User: The target is a bacterial DUF302 domain-containing protein: MGSTDFVYIAETTKSFQEAVIAVRRAAESAKWGILGDYDFSEILAAKGFPQSEQVKSLDICAPAHANRFMSAERLTALCMPCSVLIFTDKGKTKIAAMRPGAVLPQIFLEAASKIGEQAKQIDEEVESIIDQAARG

The starting design is a 75-residue minibinder: MSYSIDGLKAMSEEELEAAIAEIIEIVQDTAADRAADKSPKGRAFLNHVIRIGNTLIMLLSAILRRAEEERRRRA

Predicted starting complex, target first:
Amino acid sequence: MGSTDFVYIAETTKSFQEAVIAVRRAAESAKWGILGDYDFSEILAAKGFPQSEQVKSLDICAPAHANRFMSAERLTALCMPCSVLIFTDKGKTKIAAMRPGAVLPQIFLEAASKIGEQAKQIDEEVESIIDQAARG
Amino acid sequence: MSYSIDGLKAMSEEELEAAIAEIIEIVQDTAADRAADKSPKGRAFLNHVIRIGNTLIMLLSAILRRAEEERRRRA
């Protein structure tokens, strides 16, 4: 599965744990904060659903972008923060995120008219974080 | 199956309605699980899952609404 206008996905030669560290560092470098860390595999296994692949989600947020979305439409906060997924798939490590600038204006039409070109910038920053983390 | 906005817009109204209904049930079940979970980490994880589900419901609902509006313009 590859990237679309909905989801950005990159592969990396890093191990799962190295990729998690790399995403944290790339987000920090871009001035995005880490607001949440959810180990899907660990939590699901503890609830009786063992997983064959490692899966973790990191919630990232740039306060200026969040403020811009919320100022355009307060209810956009229901869809925040942006989640970056790190997972293994057939021996490969992958890093993915839903594209907030592509998706939120589809949901919130008033935000779409007010956000404009900033939607593209937000998605480019998320892509840059993922690309930097995936780099070799 | 492609996970793209264009792919979602290509779904029929009936397919969109069914997908929305299914995700609503998942969110409701997840909320019930959260109400029963006493651990902070477990509740935070279930809140995360609910947030994702609600985002998908809102996206699909917006797409469905546009499809309904287009059908009405044709009428």

How does it sit on the target?

Advisor: The binder's third helix lies across target residues including Phe40, Asp59, Cys79 and Ile107. Its N-terminal segment runs beside target Thr4 to Phe6, and a loop reaches target Lys47. Every structure here, like every gain, loss or tie, is computed rather than measured.

User: Binder Ser4 rests against target Thr4. In helix 3, binder Arg51 forms a salt bridge with target Asp59, hydrogen-bonds to Ser83 and lies against Met80 and Pro81. Would p.Ser4Phe + p.Arg51Thr make the binder better?

Advisor: Probably not; it looks far worse, and no reliable bound arrangement emerges. A short, neutral threonine cannot replace the salt bridge, which is a plausible cause, although the bulky Phe4 could contribute.

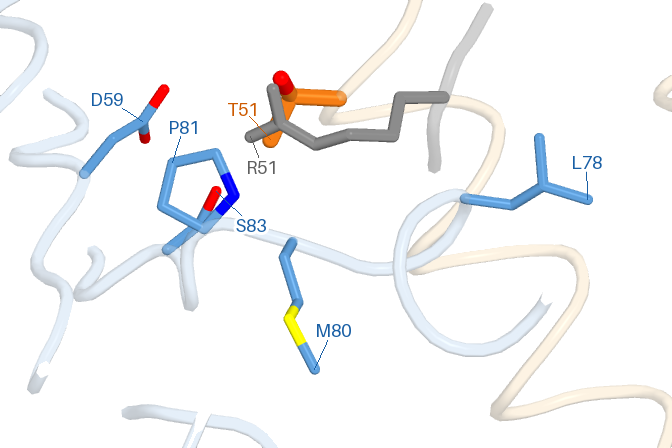
Position 51 is shown for p.Arg51Thr, with the old side chain gray, the new one orange, and target residues including Asp59, Met80 and Ser83 blue. Here and below, any dashes link polar atoms that lie close in one sampled model; the discussion ignores those that don't recur across predictions.

User: Binder Ile24, in helix 2, and Gly42, in helix 3, have no lasting target contacts. Can p.Ile24Ala + p.Gly42Thr be regarded as beneficial for engaging the target?

Advisor: Yes, it is predicted to be beneficial. Ala24 stays off the target and Thr42 only grazes target Lys47, so contacts do not explain the gain. Replacing a flexible glycine might steady the helix. This variant becomes the parent sequence, on which further mutations are made and judged.

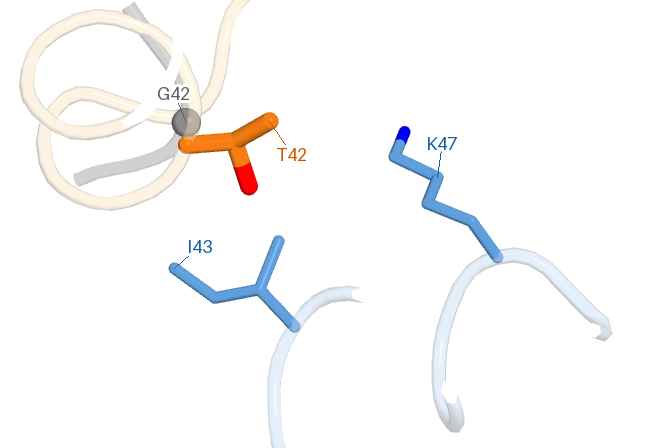
The p.Gly42Thr site appears with target Ile43 and Lys47.

User: Binder Met1 brushes the target's own Met1, and binder Thr55, in helix 3, meets target Cys79. Hypothetically, would p.Met1Leu + p.Thr55Ile make binding worse or better?

Advisor: Neither, according to the prediction. Leu1 has no steady partner, while Ile55 touches target Cys79 and Met98. Binder Tyr3 loses target Phe6, and binder Arg51 loses its bond to target Ser83, perhaps offsetting the added packing. The parent sequence stays.

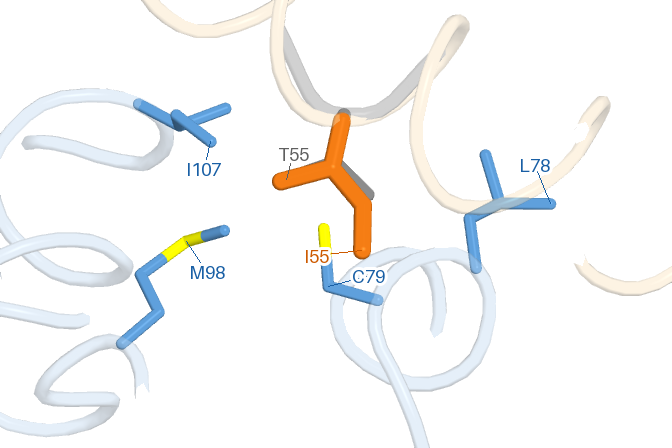
Target Leu78, Cys79, Met98 and Ile107 surround p.Thr55Ile.

User: Binder Tyr3, in the N-terminal loop, bonds through its backbone to target Thr4 and leans on Phe6, while binder Arg51 pairs with target Asp59. Is binding stronger or weaker with p.Tyr3Leu + p.Arg51Tyr?

Advisor: Weaker, as modelled. Leu3 keeps only the backbone bond. Tyr51 hydrogen-bonds to the backbone of target Cys79 and Pro81, and binder His48 picks up target Asp59, but these neutral contacts apparently cannot make up for the lost charge pair and aromatic packing.

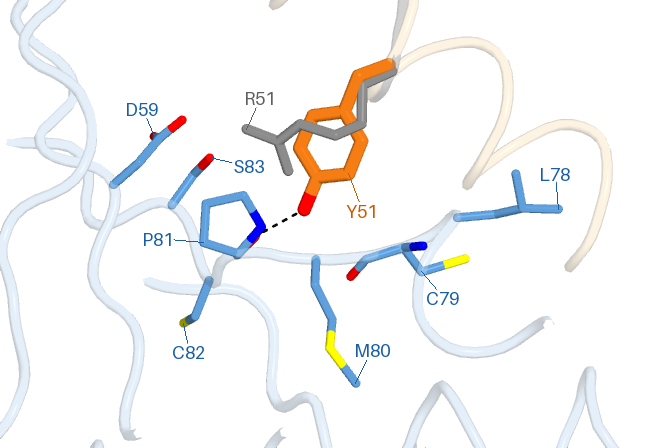
The p.Arg51Tyr mutation is drawn with target Asp59, Cys79, Met80 and Pro81.

User: Binder Thr55 touches target Cys79, and binder Leu59, a turn along, nestles among target Phe6, Gln106 and Ile107. What is the expected affinity change for p.Thr55Ile + p.Leu59Phe?

Advisor: A decrease is expected. Both positions keep their partners, and Phe59 adds target Val103. Since Ile55 also appears in a neutral variant, suspicion falls on the ring, which may fit this hydrophobic patch less well despite touching more of it.

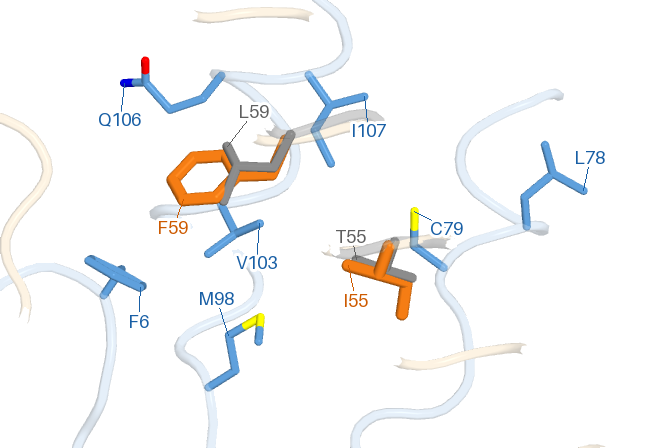
Both p.Leu59Phe and p.Thr55Ile appear among target Phe6, Cys79, Val103 and Ile107.

User: Binder Tyr3 holds target Thr4 and Phe6, and binder Arg66, late in helix 3, hydrogen-bonds to the backbone and side chain of target Gln106. Is p.Tyr3Gln + p.Arg66Ala expected to enhance or reduce affinity?

Advisor: It is expected to reduce it greatly. Gln3 merely skims target Ser3 to Asp5, Ala66 has no stable contact, and binder Ile5 loses its backbone bond to target Asp5. Two separate attachments seem to loosen together.

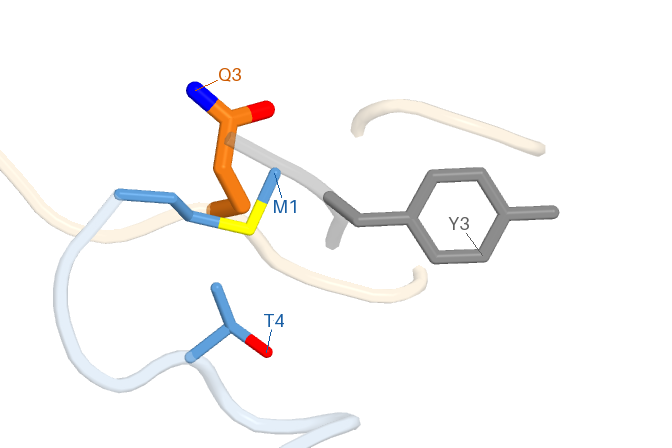
With the old binder laid onto the new pose, p.Tyr3Gln is shown near target Met1 and Thr4.

User: Binder Ser2 lightly touches target Met1 and Thr4, and binder Leu59 sits against target Phe6, Gln106 and Ile107. Would p.Ser2Asn + p.Leu59Lys improve the binder?

Advisor: Probably not; it looks much worse, with no trustworthy placement on the target. Burying lysine's charge among hydrophobic side chains is the likeliest problem, though it is not separated from Asn2.

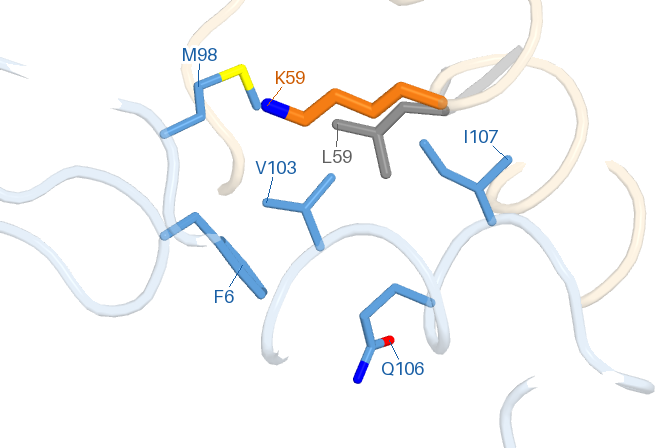
Target Phe6, Met98, Val103 and Ile107 frame p.Leu59Lys.

User: In helix 3, binder Lys41 forms a salt bridge with target Glu42, and binder Met58 contacts target Leu78 and Ile107. Can p.Lys41Arg + p.Met58Phe be regarded as beneficial?

Advisor: No, it is predicted to be inconsequential, and it is not carried forward. Arg41 keeps the bridge and adds target Ile43, Phe58 adds target Cys79, and binder Tyr3 slips off target Phe6. Preserving charge at one site and hydrophobicity at the other probably explains the tolerance.

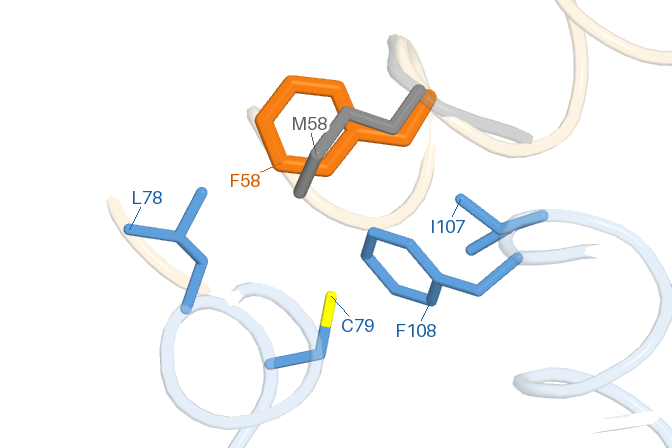
The p.Met58Phe site is shown with target Leu78, Cys79, Ile107 and Phe108.

User: Binder Arg51 bridges to target Asp59, while binder Ala62, in helix 3, just reaches target Gln106 and Ile107. Would p.Arg51Val + p.Ala62Ile make binding worse or better?

Advisor: Far worse in the prediction, which yields no dependable complex. Valine has neither arginine's reach nor its charge, and isoleucine may crowd position 62.

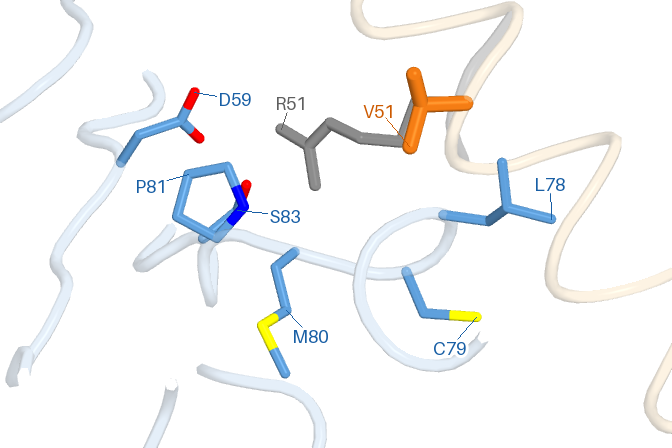
The variant is laid onto the parent's pose to show p.Arg51Val with target Asp59, Met80, Pro81 and Ser83.

User: Binder Ile5, in helix 1, bonds through its backbone to target Asp5 and also contacts Phe6, Ala102 and Gln106. With binder Arg51 facing target Asp59, is p.Ile5Arg + p.Arg51Ile stronger or weaker?

Advisor: Much weaker, as computed. Arg5 gains a salt bridge with target Asp5 but leaves Ala102 and Gln106, and Ile51 scarcely meets target Leu78 and Met80. A new charge pair at the edge seems a poor exchange for the central one and the lost packing.

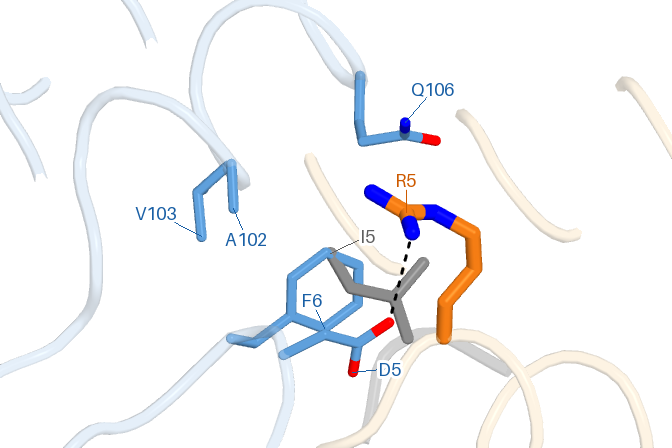
Target Asp5, Phe6, Ala102 and Gln106 are drawn around p.Ile5Arg.

User: Binder Phe45, in helix 3, lies against target Tyr38, Phe40 and Ile43, and binder Arg51 engages target Asp59 and Ser83. What affinity change is expected for p.Phe45Pro + p.Arg51Lys?

Advisor: A large predicted decrease, with the binder's position left uncertain. Proline removes the aromatic ring and probably disturbs the helix. Lysine keeps the charge but lacks arginine's spread of hydrogen-bond donors; whether it would suffice alone remains open.

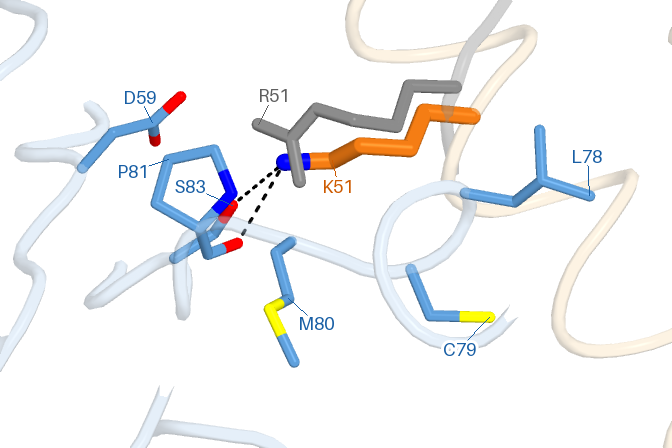
The p.Arg51Lys mutation appears beside target Asp59, Met80, Pro81 and Ser83.

User: Binder Ser4 contacts target Thr4, binder loop residue Asp37 pairs with target Lys47, and binder Ala44, in helix 3, grazes target Tyr38. Is p.Ser4Thr + p.Asp37His + p.Ala44Leu affinity-enhancing or affinity-reducing?

Advisor: It is expected to be strongly reducing, and no convincing binding mode appears. Losing the negative charge opposite target Lys47 could matter, but the three mutations cannot be disentangled.

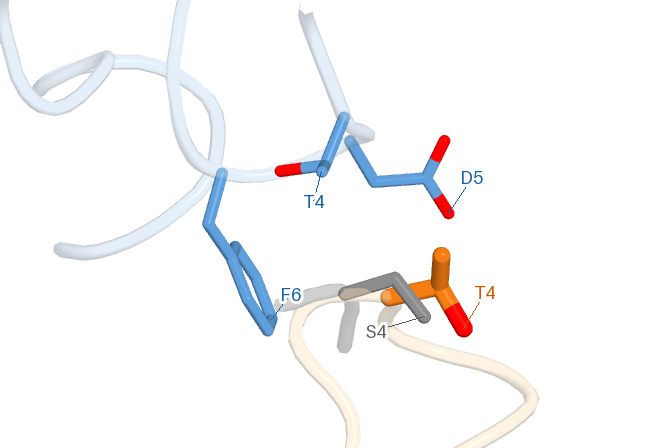
The binder's p.Ser4Thr is shown beside target Thr4, Asp5 and Phe6.

User: Binder Phe45 meets target Tyr38, Phe40 and Ile43, and binder Leu59 meets target Phe6, Gln106 and Ile107. Would p.Phe45Tyr + p.Leu59Met make the binder better?

Advisor: Probably not; it looks far worse. Tyr45 keeps the same neighbours, and Met59 trades target Gln106 for Val103. Binder Ser4 and Arg51 lose target Thr4 and Ser83, respectively. These modest shifts do not readily explain so large a drop.

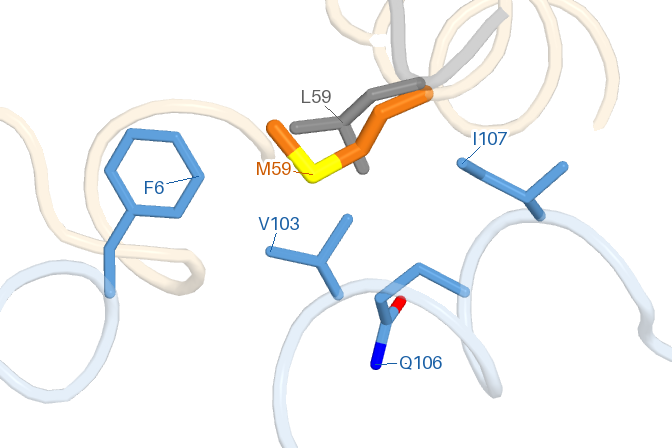
Target Phe6, Val103, Gln106 and Ile107 surround p.Leu59Met.

User: Binder Met1 hardly meets target Met1, while binder Lys41 pairs with target Glu42. Can p.Met1Arg + p.Lys41Met be regarded as beneficial?

Advisor: No, it is predicted to be detrimental. Neither new residue holds on to the target, and binder Arg51 loses its bond to target Ser83. The missing salt bridge is a reasonable explanation, consistent with the tolerance of arginine at 41.

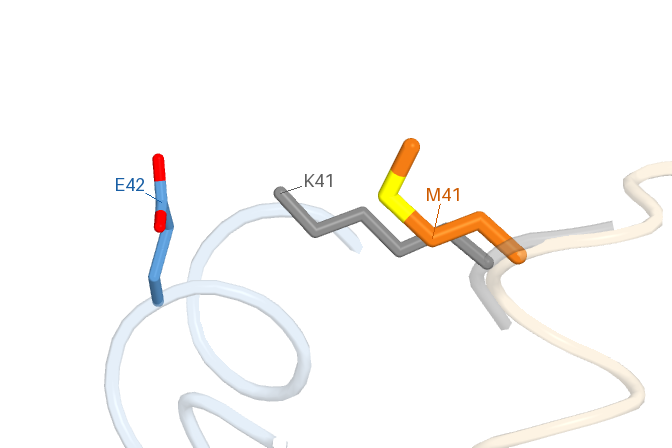
The p.Lys41Met site is drawn with target Glu42.

User: Binder His48, in helix 3, rests on target Tyr38 and Phe40 and hydrogen-bonds to Ser57. Binder Ala62 skims target Gln106 and Ile107. Hypothetically, is p.His48Leu + p.Ala62Arg worse or better?

Advisor: Worse, as modelled. Leu48 keeps the aromatic neighbours but cannot hydrogen-bond, and binder Lys41 loses target Glu42. Arg62 bonds to the backbone of target Ile107, apparently without repaying those polar losses.

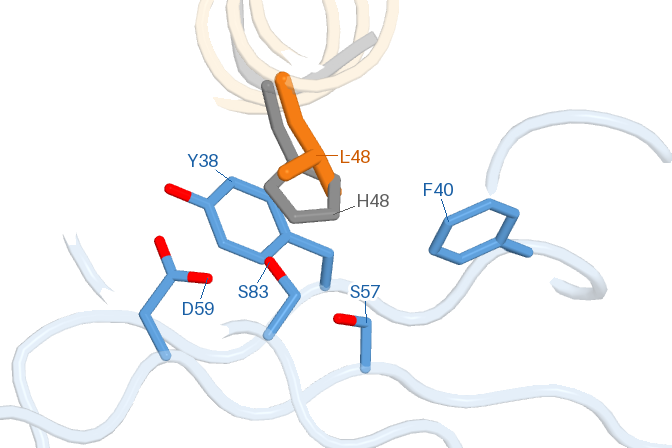
Target Tyr38, Phe40, Ser57 and Asp59 frame p.His48Leu.

User: Binder Ala44 brushes target Tyr38, and binder His48 contacts target Tyr38, Phe40 and Ser57. Pick the word for binding by p.Ala44Leu + p.His48Glu: stronger or weaker?

Advisor: Weaker is the prediction. Leu44 still only brushes target Tyr38. Glu48 bonds to target Ser83 but gives up Phe40 and Ser57 and sits near Asp59, where the like charges probably repel.

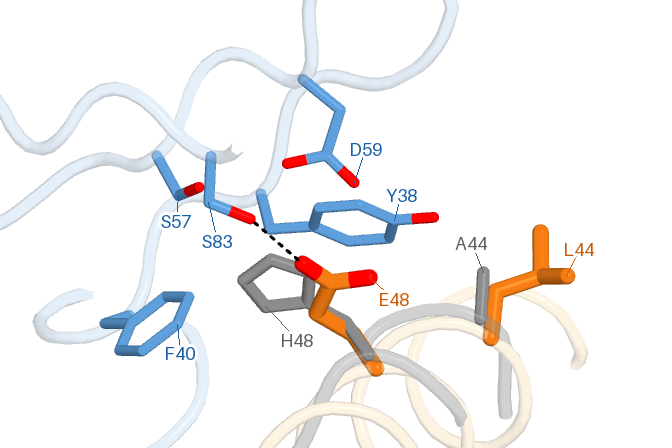
Both p.His48Glu and p.Ala44Leu appear with target Tyr38, Phe40, Asp59 and Ser83.

User: Binder Ser2 grazes target Met1 and Thr4, binder Lys9 in helix 1 hydrogen-bonds to target Gln106, and binder Asp37 pairs with target Lys47. What is the expected affinity change for p.Ser2Pro + p.Lys9Ser + p.Asp37Glu?

Advisor: A large increase is expected, and this becomes the parent sequence. Glu37 keeps the salt bridge, Ser9 leaves the interface, and Pro2 lightly touches target Phe6. The N-terminal segment shifts: binder Tyr3 and Ile5 give up their former backbone bonds, and Tyr3 now pairs backbone to backbone with target Phe6 and rests on Val7. Proline may favor this alignment, and glutamate's length may ease the bridge, but no mutation is tested alone.

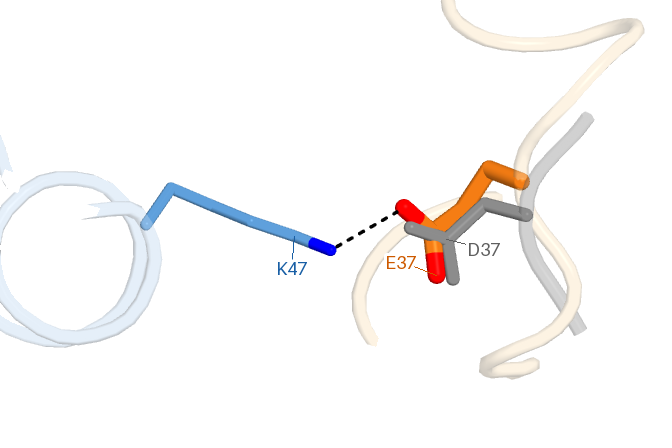
The p.Asp37Glu mutation is shown with target Lys47.

User: Binder Glu37 pairs with target Lys47, and binder His48 now hydrogen-bonds to target Ser57 and Asp59 beside Tyr38 and Phe40. Is p.Glu37Trp + p.His48Asn expected to enhance or reduce affinity?

Advisor: It is expected to reduce it sharply, and the complex cannot be modelled with confidence. Tryptophan removes the charge, and asparagine probably cannot reproduce histidine's mix of ring packing and hydrogen bonding.

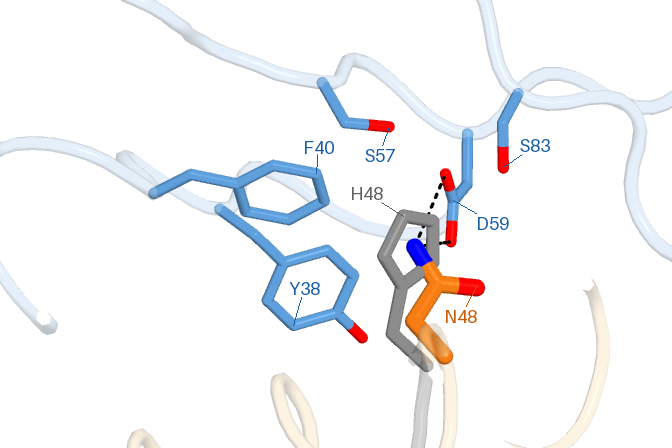
Target Tyr38, Phe40, Ser57 and Asp59 surround p.His48Asn.

User: Which design ranks highest overall, and what does this target want from a binder?

Advisor: The best carries p.Ser2Pro + p.Lys9Ser + p.Ile24Ala + p.Asp37Glu + p.Gly42Thr. It ranks far above the start, with a confidently predicted interface, and reads: MPYSIDGLSAMSEEELEAAIAEIAEIVQDTAADRAAEKSPKTRAFLNHVIRIGNTLIMLLSAILRRAEEERRRRA

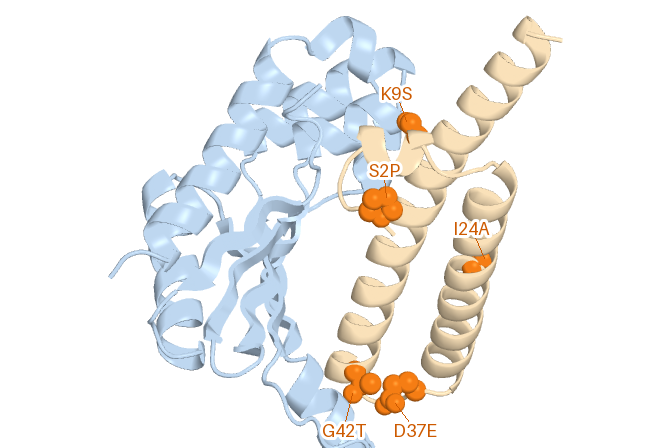
The final complex shows the target in pale blue and the binder in pale orange, with side chains that differ from the start as orange spheres.

Because the mutations come in groups, lessons about single positions are inferences. The predictions favor a polar centre on helix 3, with binder Arg51 and His48 both engaging target Asp59. Hydrophobic residues flank it: binder Phe45 against target Tyr38, Phe40 and Ile43, and binder Leu59 against target Phe6 and Ile107. Binder positions 55 and 58 appear to tolerate isoleucine and phenylalanine, respectively, without gain.

Around the rim, they favor an acid at binder 37 for target Lys47, a base at binder 41 for target Glu42, and binder Arg66 for target Gln106. Binder Tyr3 and Ile5 add backbone pairing and packing along the target's N-terminal stretch.

They disfavor variants that replace binder Arg51 or His48, put charge at binder 59, insert proline into helix 3 or remove the rim's salt bridges. Even conservative changes at 45 and 59 fare badly together, so extra contacts or similar chemistry do not guarantee better predicted binding.